# Side-chain swaps in an antibody against a DUF2642 domain-containing protein

The target is a DUF2642 domain-containing protein from Aneurinibacillus sp. Ricciae_BoGa-3.

Target sequence: MYYPMFFYASPVSNQVGYAREQTPKTPFMDHLTTQIGNVIFVATPIGVIKGTLEAIFSDSILVKSNAAPYHIRLEQIIYFTY

Starting antibody Fv, with heavy (H:) and light (L:) chains each numbered sequentially: VH: QVQLQESGPGLVKPSETLSLTCTVSGGVKISSILGLGWIRQPPGKGLEWIGSIVLGRYTTYNPSLKSRVTISVDTSKNQFSLKMNSMTAADTAVYYCARLLFDEPTDDNPIGTLYFDYWGQGTLVTVSS VL: QSALTQPPSVSGAPGQRVAISCTGSSANIGAGADVHWYQQLPRTAPKLLIYGRTKRPSGVPDRFSGSQSGTSASLVITGLQPEDEADYFCQSVDYSLAAVVFGTGTKVTVL

Co-folded model of the target and the binder:
Amino acid sequence: MYYPMFFYASPVSNQVGYAREQTPKTPFMDHLTTQIGNVIFVATPIGVIKGTLEAIFSDSILVKSNAAPYHIRLEQIIYFTY
Amino acid sequence: QVQLQESGPGLVKPSETLSLTCTVSGGVKISSILGLGWIRQPPGKGLEWIGSIVLGRYTTYNPSLKSRVTISVDTSKNQFSLKMNSMTAADTAVYYCARLLFDEPTDDNPIGTLYFDYWGQGTLVTVSS
Amino acid sequence: QSALTQPPSVSGAPGQRVAISCTGSSANIGAGADVHWYQQLPRTAPKLLIYGRTKRPSGVPDRFSGSQSGTSASLVITGLQPEDEADYFCQSVDYSLAAVVFGTGTKVTVL
């Protein structure tokens, strides 16, 4: 079962701090890429999501947990930890 | 221990802008806290979230209020601010600021949502013609 | 859409057990968002009582417990004391609104 993500289901606004829409050269995106396949914690303005970083797309990431896959828009990522 | 104190006018005329501050004290710098929320409570009624700011930058607002609310921070004064335009009698309430934390997600609970662990005393704002 | 639903009031005699429900939807509690609880004594600010569904901050007695399942959460007070007479609010996050949501509030009366 797929749960709607806070930021995945609200595409009409893109203005909260981009983590990625820039080039792959940003330090943030470089560090995030090193975590593909690992468990990460992704902070958003209303909470933290734990899961395995499965993929990085141009405007989002796929984080998969035991509960569901989460598509998190880069613009909604405040930080991640691992 | 963090301490929070709301301050601002107790009386606002209809259509004017409310401006409140939340002063952080108790030996705590604003840069060391994750975030802050503004919550209000009309007399005898429940709690309504107005909005929050995380890391002094990432704001999220109640959709019903978003068009007239701005939350900001002034690190030099160790203060958060709330501005709310176009006040009406329905905005009469006690206004609280509260420190925001994220709960830790787990495998069973993969989404740790925000909560408010310390609250200011609140300040009553009356909107009167 | 707004608030989580709580009963307006519950009552019990000293020493008894009371339970307060907090009912949401698939957009909040049902999507796995944690429920937190606040106690508000008369004419005071709310105080964190339970966070992360079940956790008690330091200083909160163990007669307060929380649980969460499906689209609902519950706060249970065992061994009810006169000082527990207060308003109680649940709080979560709603993903369809992208918002923090509070419950409608429950007044606990100690008989």
């Amino acid at each position: 079962m797929y749960y709607p993500m806070f930021f995945y289901a609200s595409p009409v606004s893109n203005q909260v701090g981009y983590a990625r829409e820039q080039t792959p050269k940003t330090p943030f995106m470089d560090h995030l890429t090193t975590q593909i396949g690992n468990v990460i914690f992704v902070a958003t303005p209303i909470g933290v999501i734990k899961g395995t970083l499965e993929a990085i797309f141009s405007d989002s990431i796929l984080v998969k947990s035991n509960a569901a896959p989460y598509h998190i828009r880069l613009e909604q990522i405040i930080y991640f930890t691992y | 221990q963090v301490q929070l104190q709301e301050s601002g006018p107790g009386l606002v005329k209809p259509s004017e802008t409310l401006s409140l501050t939340c002063t952080v004290s108790g030996g705590v710098k604003i840069s060391s806290i994750l975030g802050l929320g503004w919550i209000r409570q009309p007399p005898g009624k429940g709690l309504e979230w107005i909005g929050s700011i995380v890391l002094g930058r990432y704001t999220t607002y109640n959709p019903s209020l978003k068009s007239r609310v701005t939350i900001s921070v002034d690190t030099s004064k160790n203060q958060f601010s709330l501005k709310m335009n176009s006040m009406t009698a329905a905005d009469t309430a006690v206004y609280y600021c509260a420190r925001l934390l994220f709960d830790e997600p787990t495998d069973d609970n993969p989404i740790g949502t925000l909560y408010f662990d310390y609250w200011g005393q609140g300040t009553l704002v009356t909107v009167s013609s | 859409q707004s608030a989580l639903t709580q009963p307006p009031s519950v009552s019990g005699a000293p020493g008894q057990r009371v339970a307060i429900s907090c009912t949401g939807s698939s957009a909040n509690i049902g999507a796995g968002a944690d429920v937190h609880w606040y106690q508000q004594l008369p004419r005071t600010a709310p105080k964190l009582l339970i966070y992360g569904r079940t956790k008690r901050p330091s200083g909160v007695p163990d007669r307060f417990s929380g649980s969460q399942s499906g689209t609902s959460a519950s706060l249970v007070i065992t061994g009810l004391q006169p000082e527990d007479e207060a308003d109680y609010f649940c709080q979560s996050v709603d993903y369809s609104l992208a918002a923090v949501v509070f419950g409608t509030g429950t007044k606990v009366t100690v008989l």

All structures and binding effects described here are predicted by computation, and none has been measured.

## Candidate 1: A to N at position L:98

The predicted binding of this variant is on par with that of the starting design. L:A98, in CDR-L3, rests against target F6, whereas the polar asparagine only grazes target I46 and Q76. The pose shifts and H:L55 leaves target I78, yet these losses carry no evident cost. The swap is not kept.

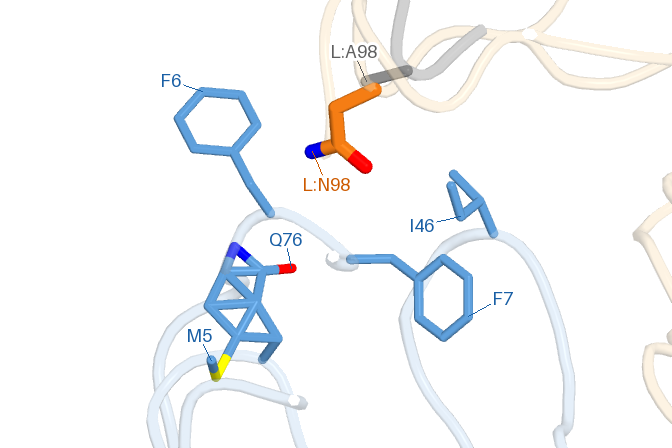
A to N at L:98 near target F6, I46 and Q76, with the old side chain gray, the new one orange and target residues blue. Dashes in these pictures mark polar contacts in a single prediction; the text follows the consensus of the predictions, so the two can differ.

## Candidate 2: F to E at position H:102

If glutamate is introduced here, binding is expected to weaken sharply. H:F102, in CDR-H3, lies across target P45, I46, G47 and V48, where a loop enters a strand. The variant cannot be placed reliably, plausibly because this nonpolar stretch offers a carboxylate nothing in exchange for its water.

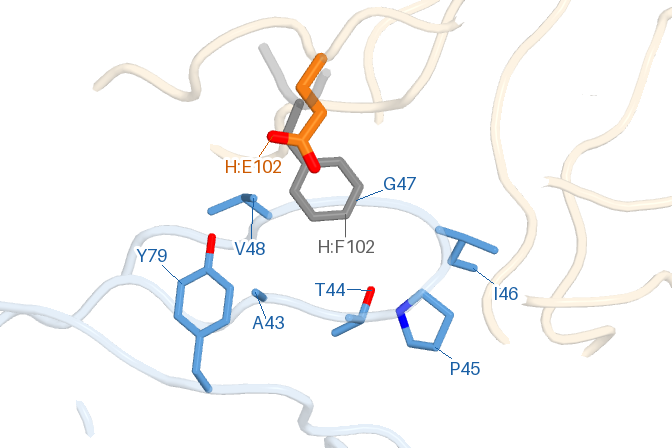
F to E at H:102, with target P45 through V48.

## Candidate 3: L to R at position H:114 and Y to R at position L:95

Predicted affinity following these swaps turns out far lower. H:L114, in CDR-H3, meets target I46 with both its side chain and a backbone hydrogen bond, while L:Y95, in CDR-L3, touches target F6 and I46. The variant has no dependable pose. Charge around I46 is a likely problem, though the two swaps cannot be judged separately.

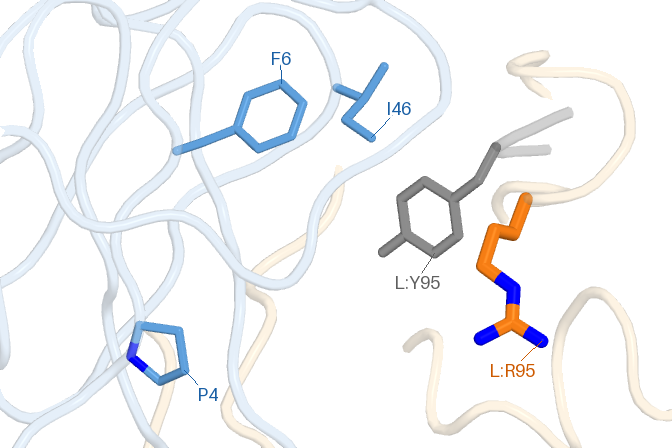
Y to R at L:95, with target P4, F6 and I46.

## Candidate 4: L to Y at position H:114

This change decreases the binder's computed affinity, and its placement becomes uncertain. Tyrosine could in principle preserve leucine's backbone bond to target I46, so the result suggests that side-chain shape matters too. A long, flat ring may fit poorly here.

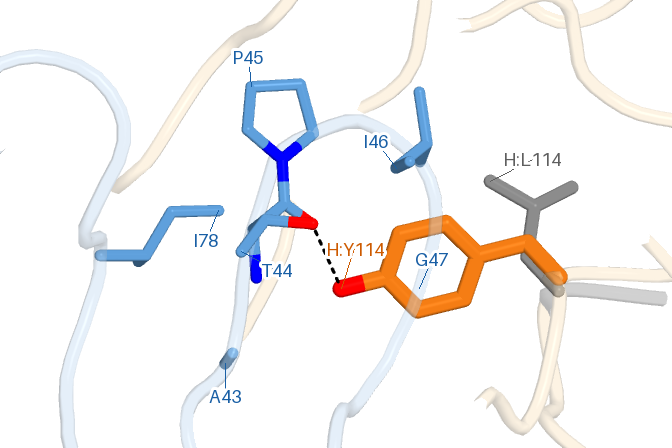
L to Y at H:114, with target P45, I46 and G47.

## Candidate 5: F to I at position H:102 and G to K at position H:112

Were the binder to take on both swaps, the predicted result would be weaker binding. Isoleucine reaches target G47 and V48 but gives up phenylalanine's contact with P45 and I46. H:K112, in CDR-H3, retains glycine's backbone bond to target V48.

The pose moves, gaining contacts with target P45 and Y70 while H:L55 leaves target I78 and H:P110 leaves target S65. Reduced coverage at H:102 may contribute, but so may the lysine.

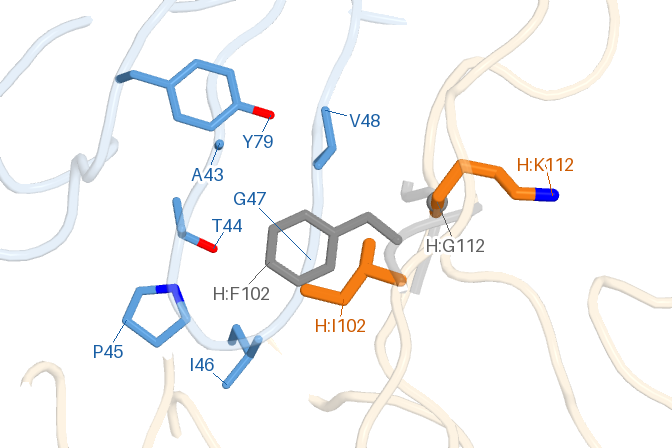
F to I at H:102 and G to K at H:112, with target P45 through V48.

## Candidate 6: D to G at position H:107 and P to I at position H:110

In this variant, the binder's modelled hold on the target is weaker. Both CDR-H3 residues engage target K50, H:D107 through a salt bridge and H:P110 through a backbone hydrogen bond. The proline also touches target S65. No reliable pose emerges, perhaps because the swaps remove a complementary charge and loosen the loop at once.

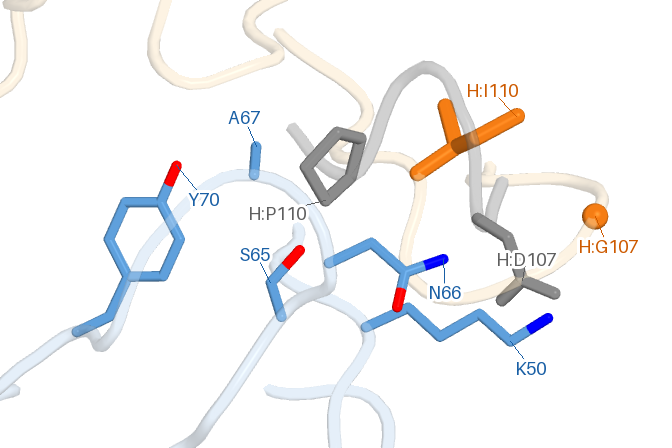
D to G at H:107 and P to I at H:110, with target K50, S65 and Y70.

## Candidate 7: T to W at position H:60 and F to T at position H:102

This variant's predicted binding is far weaker than that of the starting design. H:T60, in CDR-H2, lightly brushes target P45 and I46, which H:F102 also covers. The new contacts cannot be established with confidence. Tryptophan might crowd this loop, or the small, polar threonine might leave it uncovered.

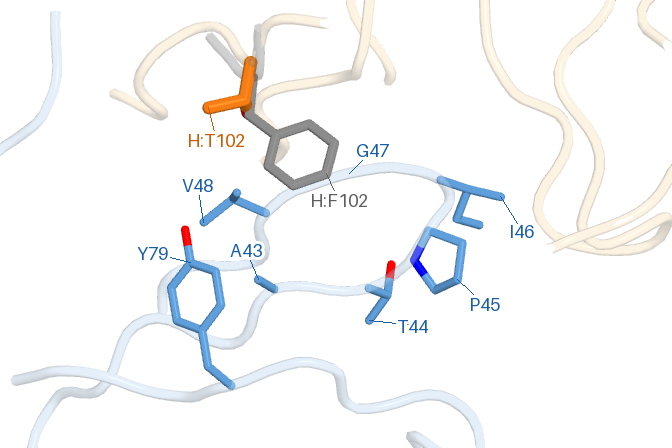
F to T at H:102, with target P45 through V48.

## Candidate 8: Y to F at position L:95

With phenylalanine here, binding is expected to improve. The ring keeps tyrosine's contacts with target F6 and I46 and adds target M5, although H:L55 slips off target I78. Only a hydroxyl is removed, which suggests that these greasy neighbours prefer a wholly nonpolar partner. This becomes the best design so far, and L:F95 is carried forward.

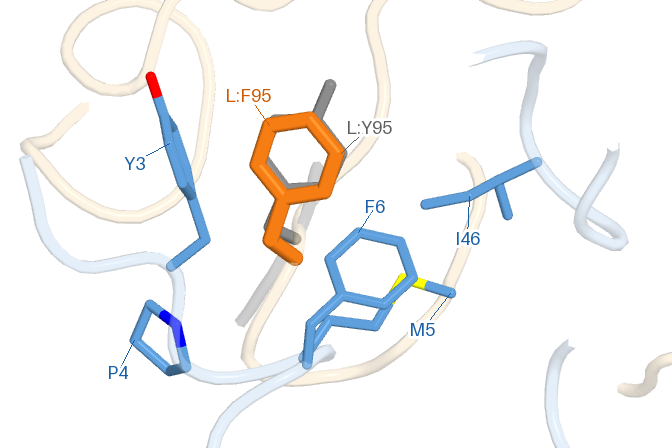
Y to F at L:95, with target M5, F6 and I46.

## Candidate 9: L to P at position H:114

Computed affinity following this swap turns out lower than for the best design so far. Proline still touches target I46, but leucine's backbone hydrogen bond to it disappears, and L:F95 loses target M5. Proline has no amide hydrogen to donate and constrains the backbone, either of which could explain the missing bond.

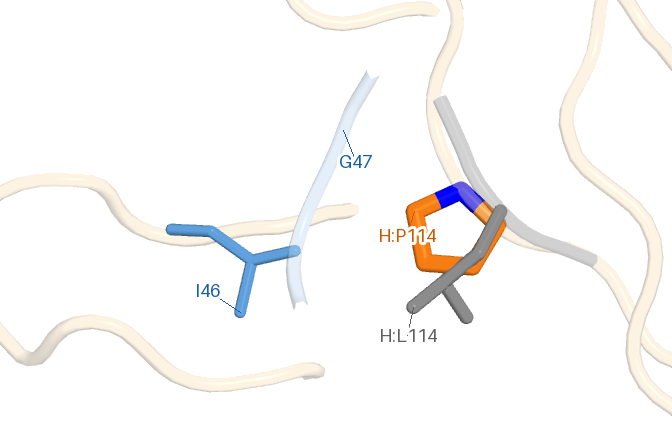
L to P at H:114 beside target I46 and G47, with the old binder laid onto the new pose.

## Candidate 10: F to R at position H:102 and A to N at position L:98

Together these changes decrease the predicted affinity. Arginine keeps target V48 and forms a hydrogen bond to target Y79, but surrenders phenylalanine's contact with target P45 and G47. At L:98, faint contact with target M5 and I46 becomes faint contact with I46 and Q76. H:V54 also leaves target I78, and L:F95 leaves M5. Since the asparagine was neutral earlier, arginine is the likelier cause.

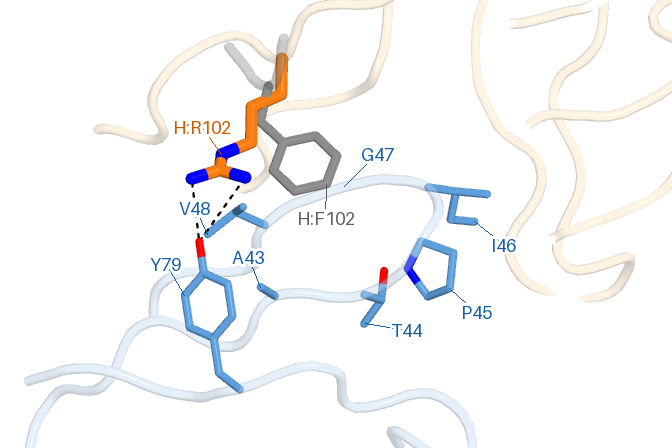
F to R at H:102, with target P45, G47, V48 and Y79.

## Candidate 11: T to N at position H:113

Were the binder to adopt asparagine here, the result would be little change in predicted binding. Old and new side chains alike sit in CDR-H3 at the fringe of target I46 and G47. The pose shifts, parting H:I111 from target I49 and L:F95 from target M5, so neither contact appears essential. The swap is not kept.

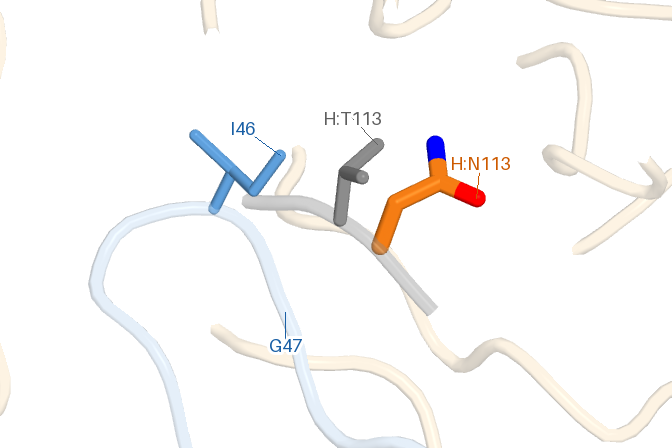
T to N at H:113, with target I46 and G47.

## Candidate 12: L to I at position H:55 and L to W at position H:114

With these swaps, the binder's computed grip is weaker. H:L55, in CDR-H2, leans on target Y79, whereas isoleucine finds no lasting partner. H:W114 loses leucine's backbone bond and close contact with target I46, merely skimming P45 through G47. The binder shifts, shedding contacts with target P45, I49 and I78. A poor fit for the large ring would echo the tyrosine result, though H:I55 may share responsibility.

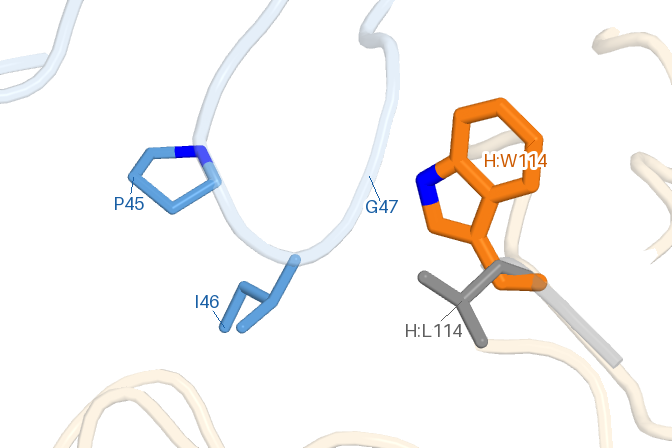
L to W at H:114, with target P45, I46 and G47.

## Candidate 13: T to F at position H:113 and F to I at position L:95

The predicted binding of this variant is stronger than that of the best design so far. The contacts do not explain why. H:F113, like threonine, only skirts target I46 and G47. L:I95 holds I46 but gives up target M5 and F6, and H:F102 loses target P45. Both swaps are carried forward in the new best design so far.

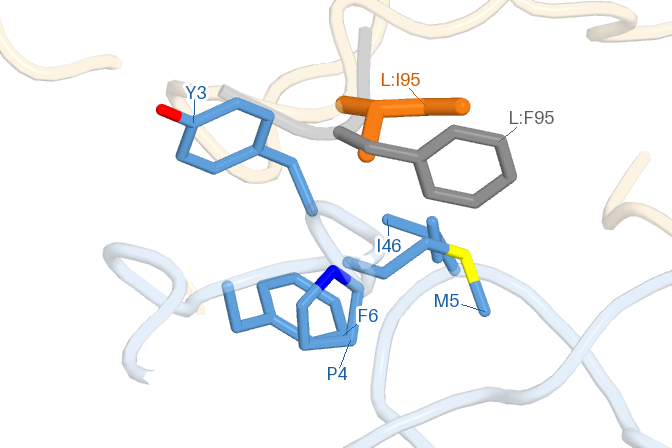
F to I at L:95, with target M5, F6 and I46.

## Candidate 14: T to V at position H:60 and A to N at position L:98

If both swaps are introduced, binding is expected to weaken greatly. Valine adds target I46 to threonine's contact with target P45, and H:F102 regains P45. Meanwhile, L:N98 trades alanine's contact with target F6 for glancing ones with I46 and Q76, and H:P110 leaves target Y70. Losing F6 may cost more now that L:95 no longer reaches it, but the valine's effect is not isolated.

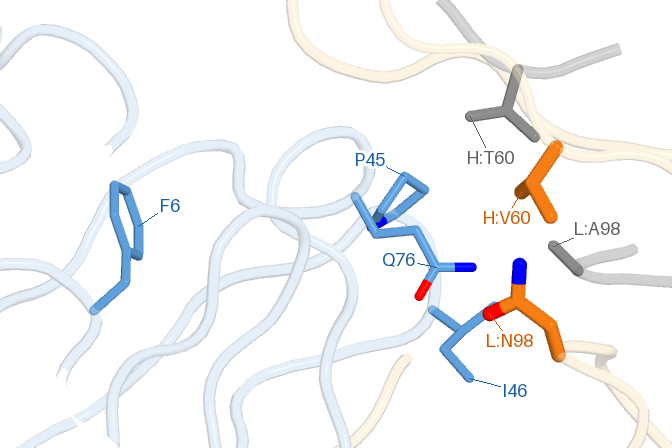
T to V at H:60 and A to N at L:98, with target F6, P45, I46 and Q76.

## Candidate 15: F to R at position H:102

Modelled affinity following this single swap turns out far lower. Where phenylalanine covers target G47 and V48, arginine keeps V48 and again hydrogen-bonds to target Y79. The binder moves, so that H:V54 exchanges target I78 for P45, H:L55 leaves Y79 and H:P110 leaves target Y70.

H:F113 settles against target I46 and L:A31 gains a backbone hydrogen bond to Y70, but these gains do not compensate. Charge of either sign appears ill suited to H:102.

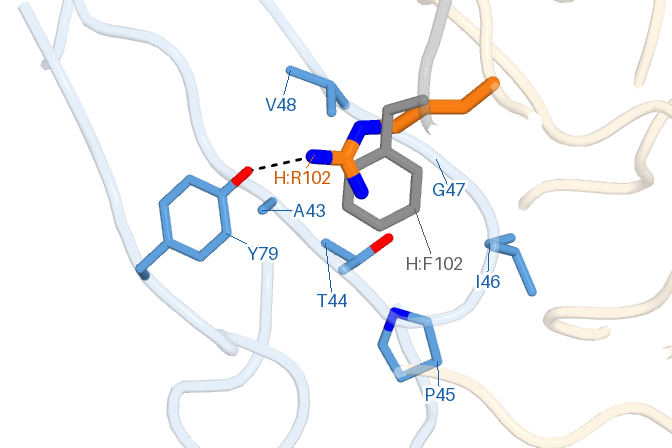
F to R at H:102, with target G47, V48 and Y79.

## Candidate 16: I to F at position L:95

Restoring phenylalanine leaves the predicted affinity about the same. Either side chain contacts target I46, and the ring does not recover M5 or F6. This comparison points to H:F113 as the source of the gain in candidate 13, perhaps through an effect on loop shape. L:I95 stays.

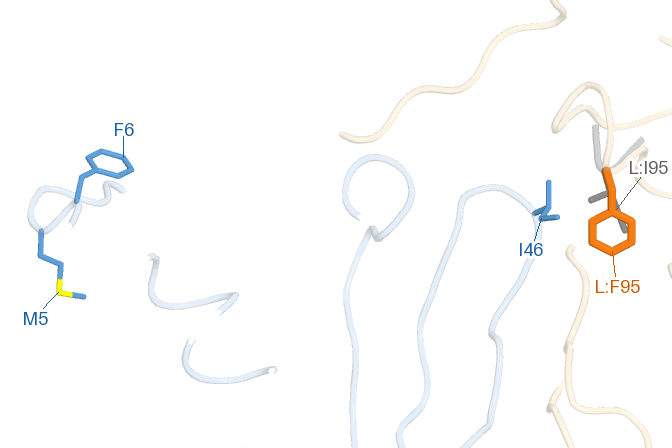
I to F at L:95, with target M5, F6 and I46.

## Candidate 17: F to R at position H:102 and A to N at position L:98

Were the best design so far to take on this pair, the predicted result would be a large loss of binding. The swaps replace the side chains that meet target G47 and V48 (H:F102) and target F6 (L:A98), and the pose becomes unreliable. Arginine alone is already very costly, so the asparagine's share is unclear.

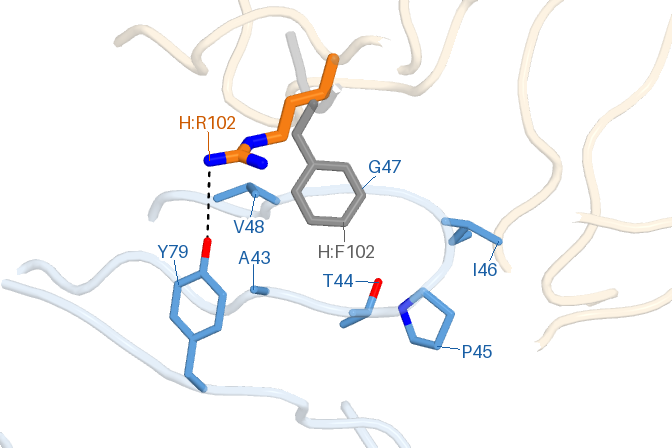
F to R at H:102, with target G47, V48 and Y79.

## What this target wants from a binder

The best design overall is candidate 13, which differs from the start by T to F at position H:113 and Y to I at position L:95. It is predicted to bind far better than the start, with moderate confidence in the modelled interface.

Final sequence: VH: QVQLQESGPGLVKPSETLSLTCTVSGGVKISSILGLGWIRQPPGKGLEWIGSIVLGRYTTYNPSLKSRVTISVDTSKNQFSLKMNSMTAADTAVYYCARLLFDEPTDDNPIGFLYFDYWGQGTLVTVSS VL: QSALTQPPSVSGAPGQRVAISCTGSSANIGAGADVHWYQQLPRTAPKLLIYGRTKRPSGVPDRFSGSQSGTSASLVITGLQPEDEADYFCQSVDISLAAVVFGTGTKVTVL

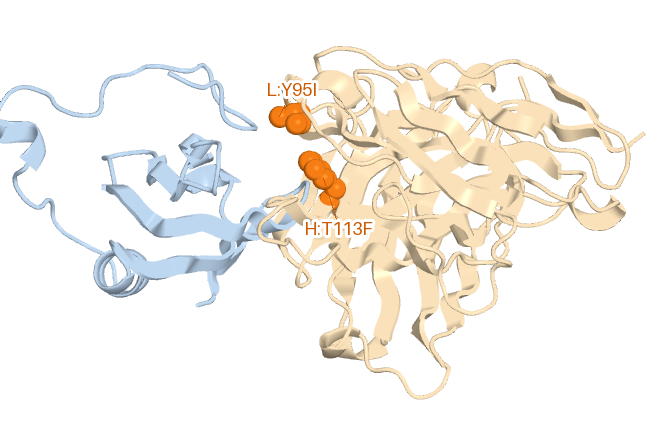
The final complex, with the target pale blue, the binder pale orange and the side chains that differ from the start as orange spheres.

The predictions favor a CDR-H3 that runs along target I46 to K50, making backbone hydrogen bonds from H:L114, H:G112 and H:P110. They favor phenylalanine at H:102 over target G47 and V48, and leucine at H:114 against target I46. Nonpolar phenylalanine or isoleucine suits L:95, also beside I46. Phenylalanine is preferred at H:113, although its direct contact is slight.

The predictions also support keeping H:D107 and H:P110 at target K50, tested only as a pair, and more tentatively L:A98 at target F6. Nonpolar contact from CDR-H2 with target I78 and Y79 adds to the modelled interface, though no swap isolates its value.

They argue against charge at H:102 and against proline or large rings at H:114. Here, a new hydrogen bond is not predicted to make up for disturbing the nonpolar fit.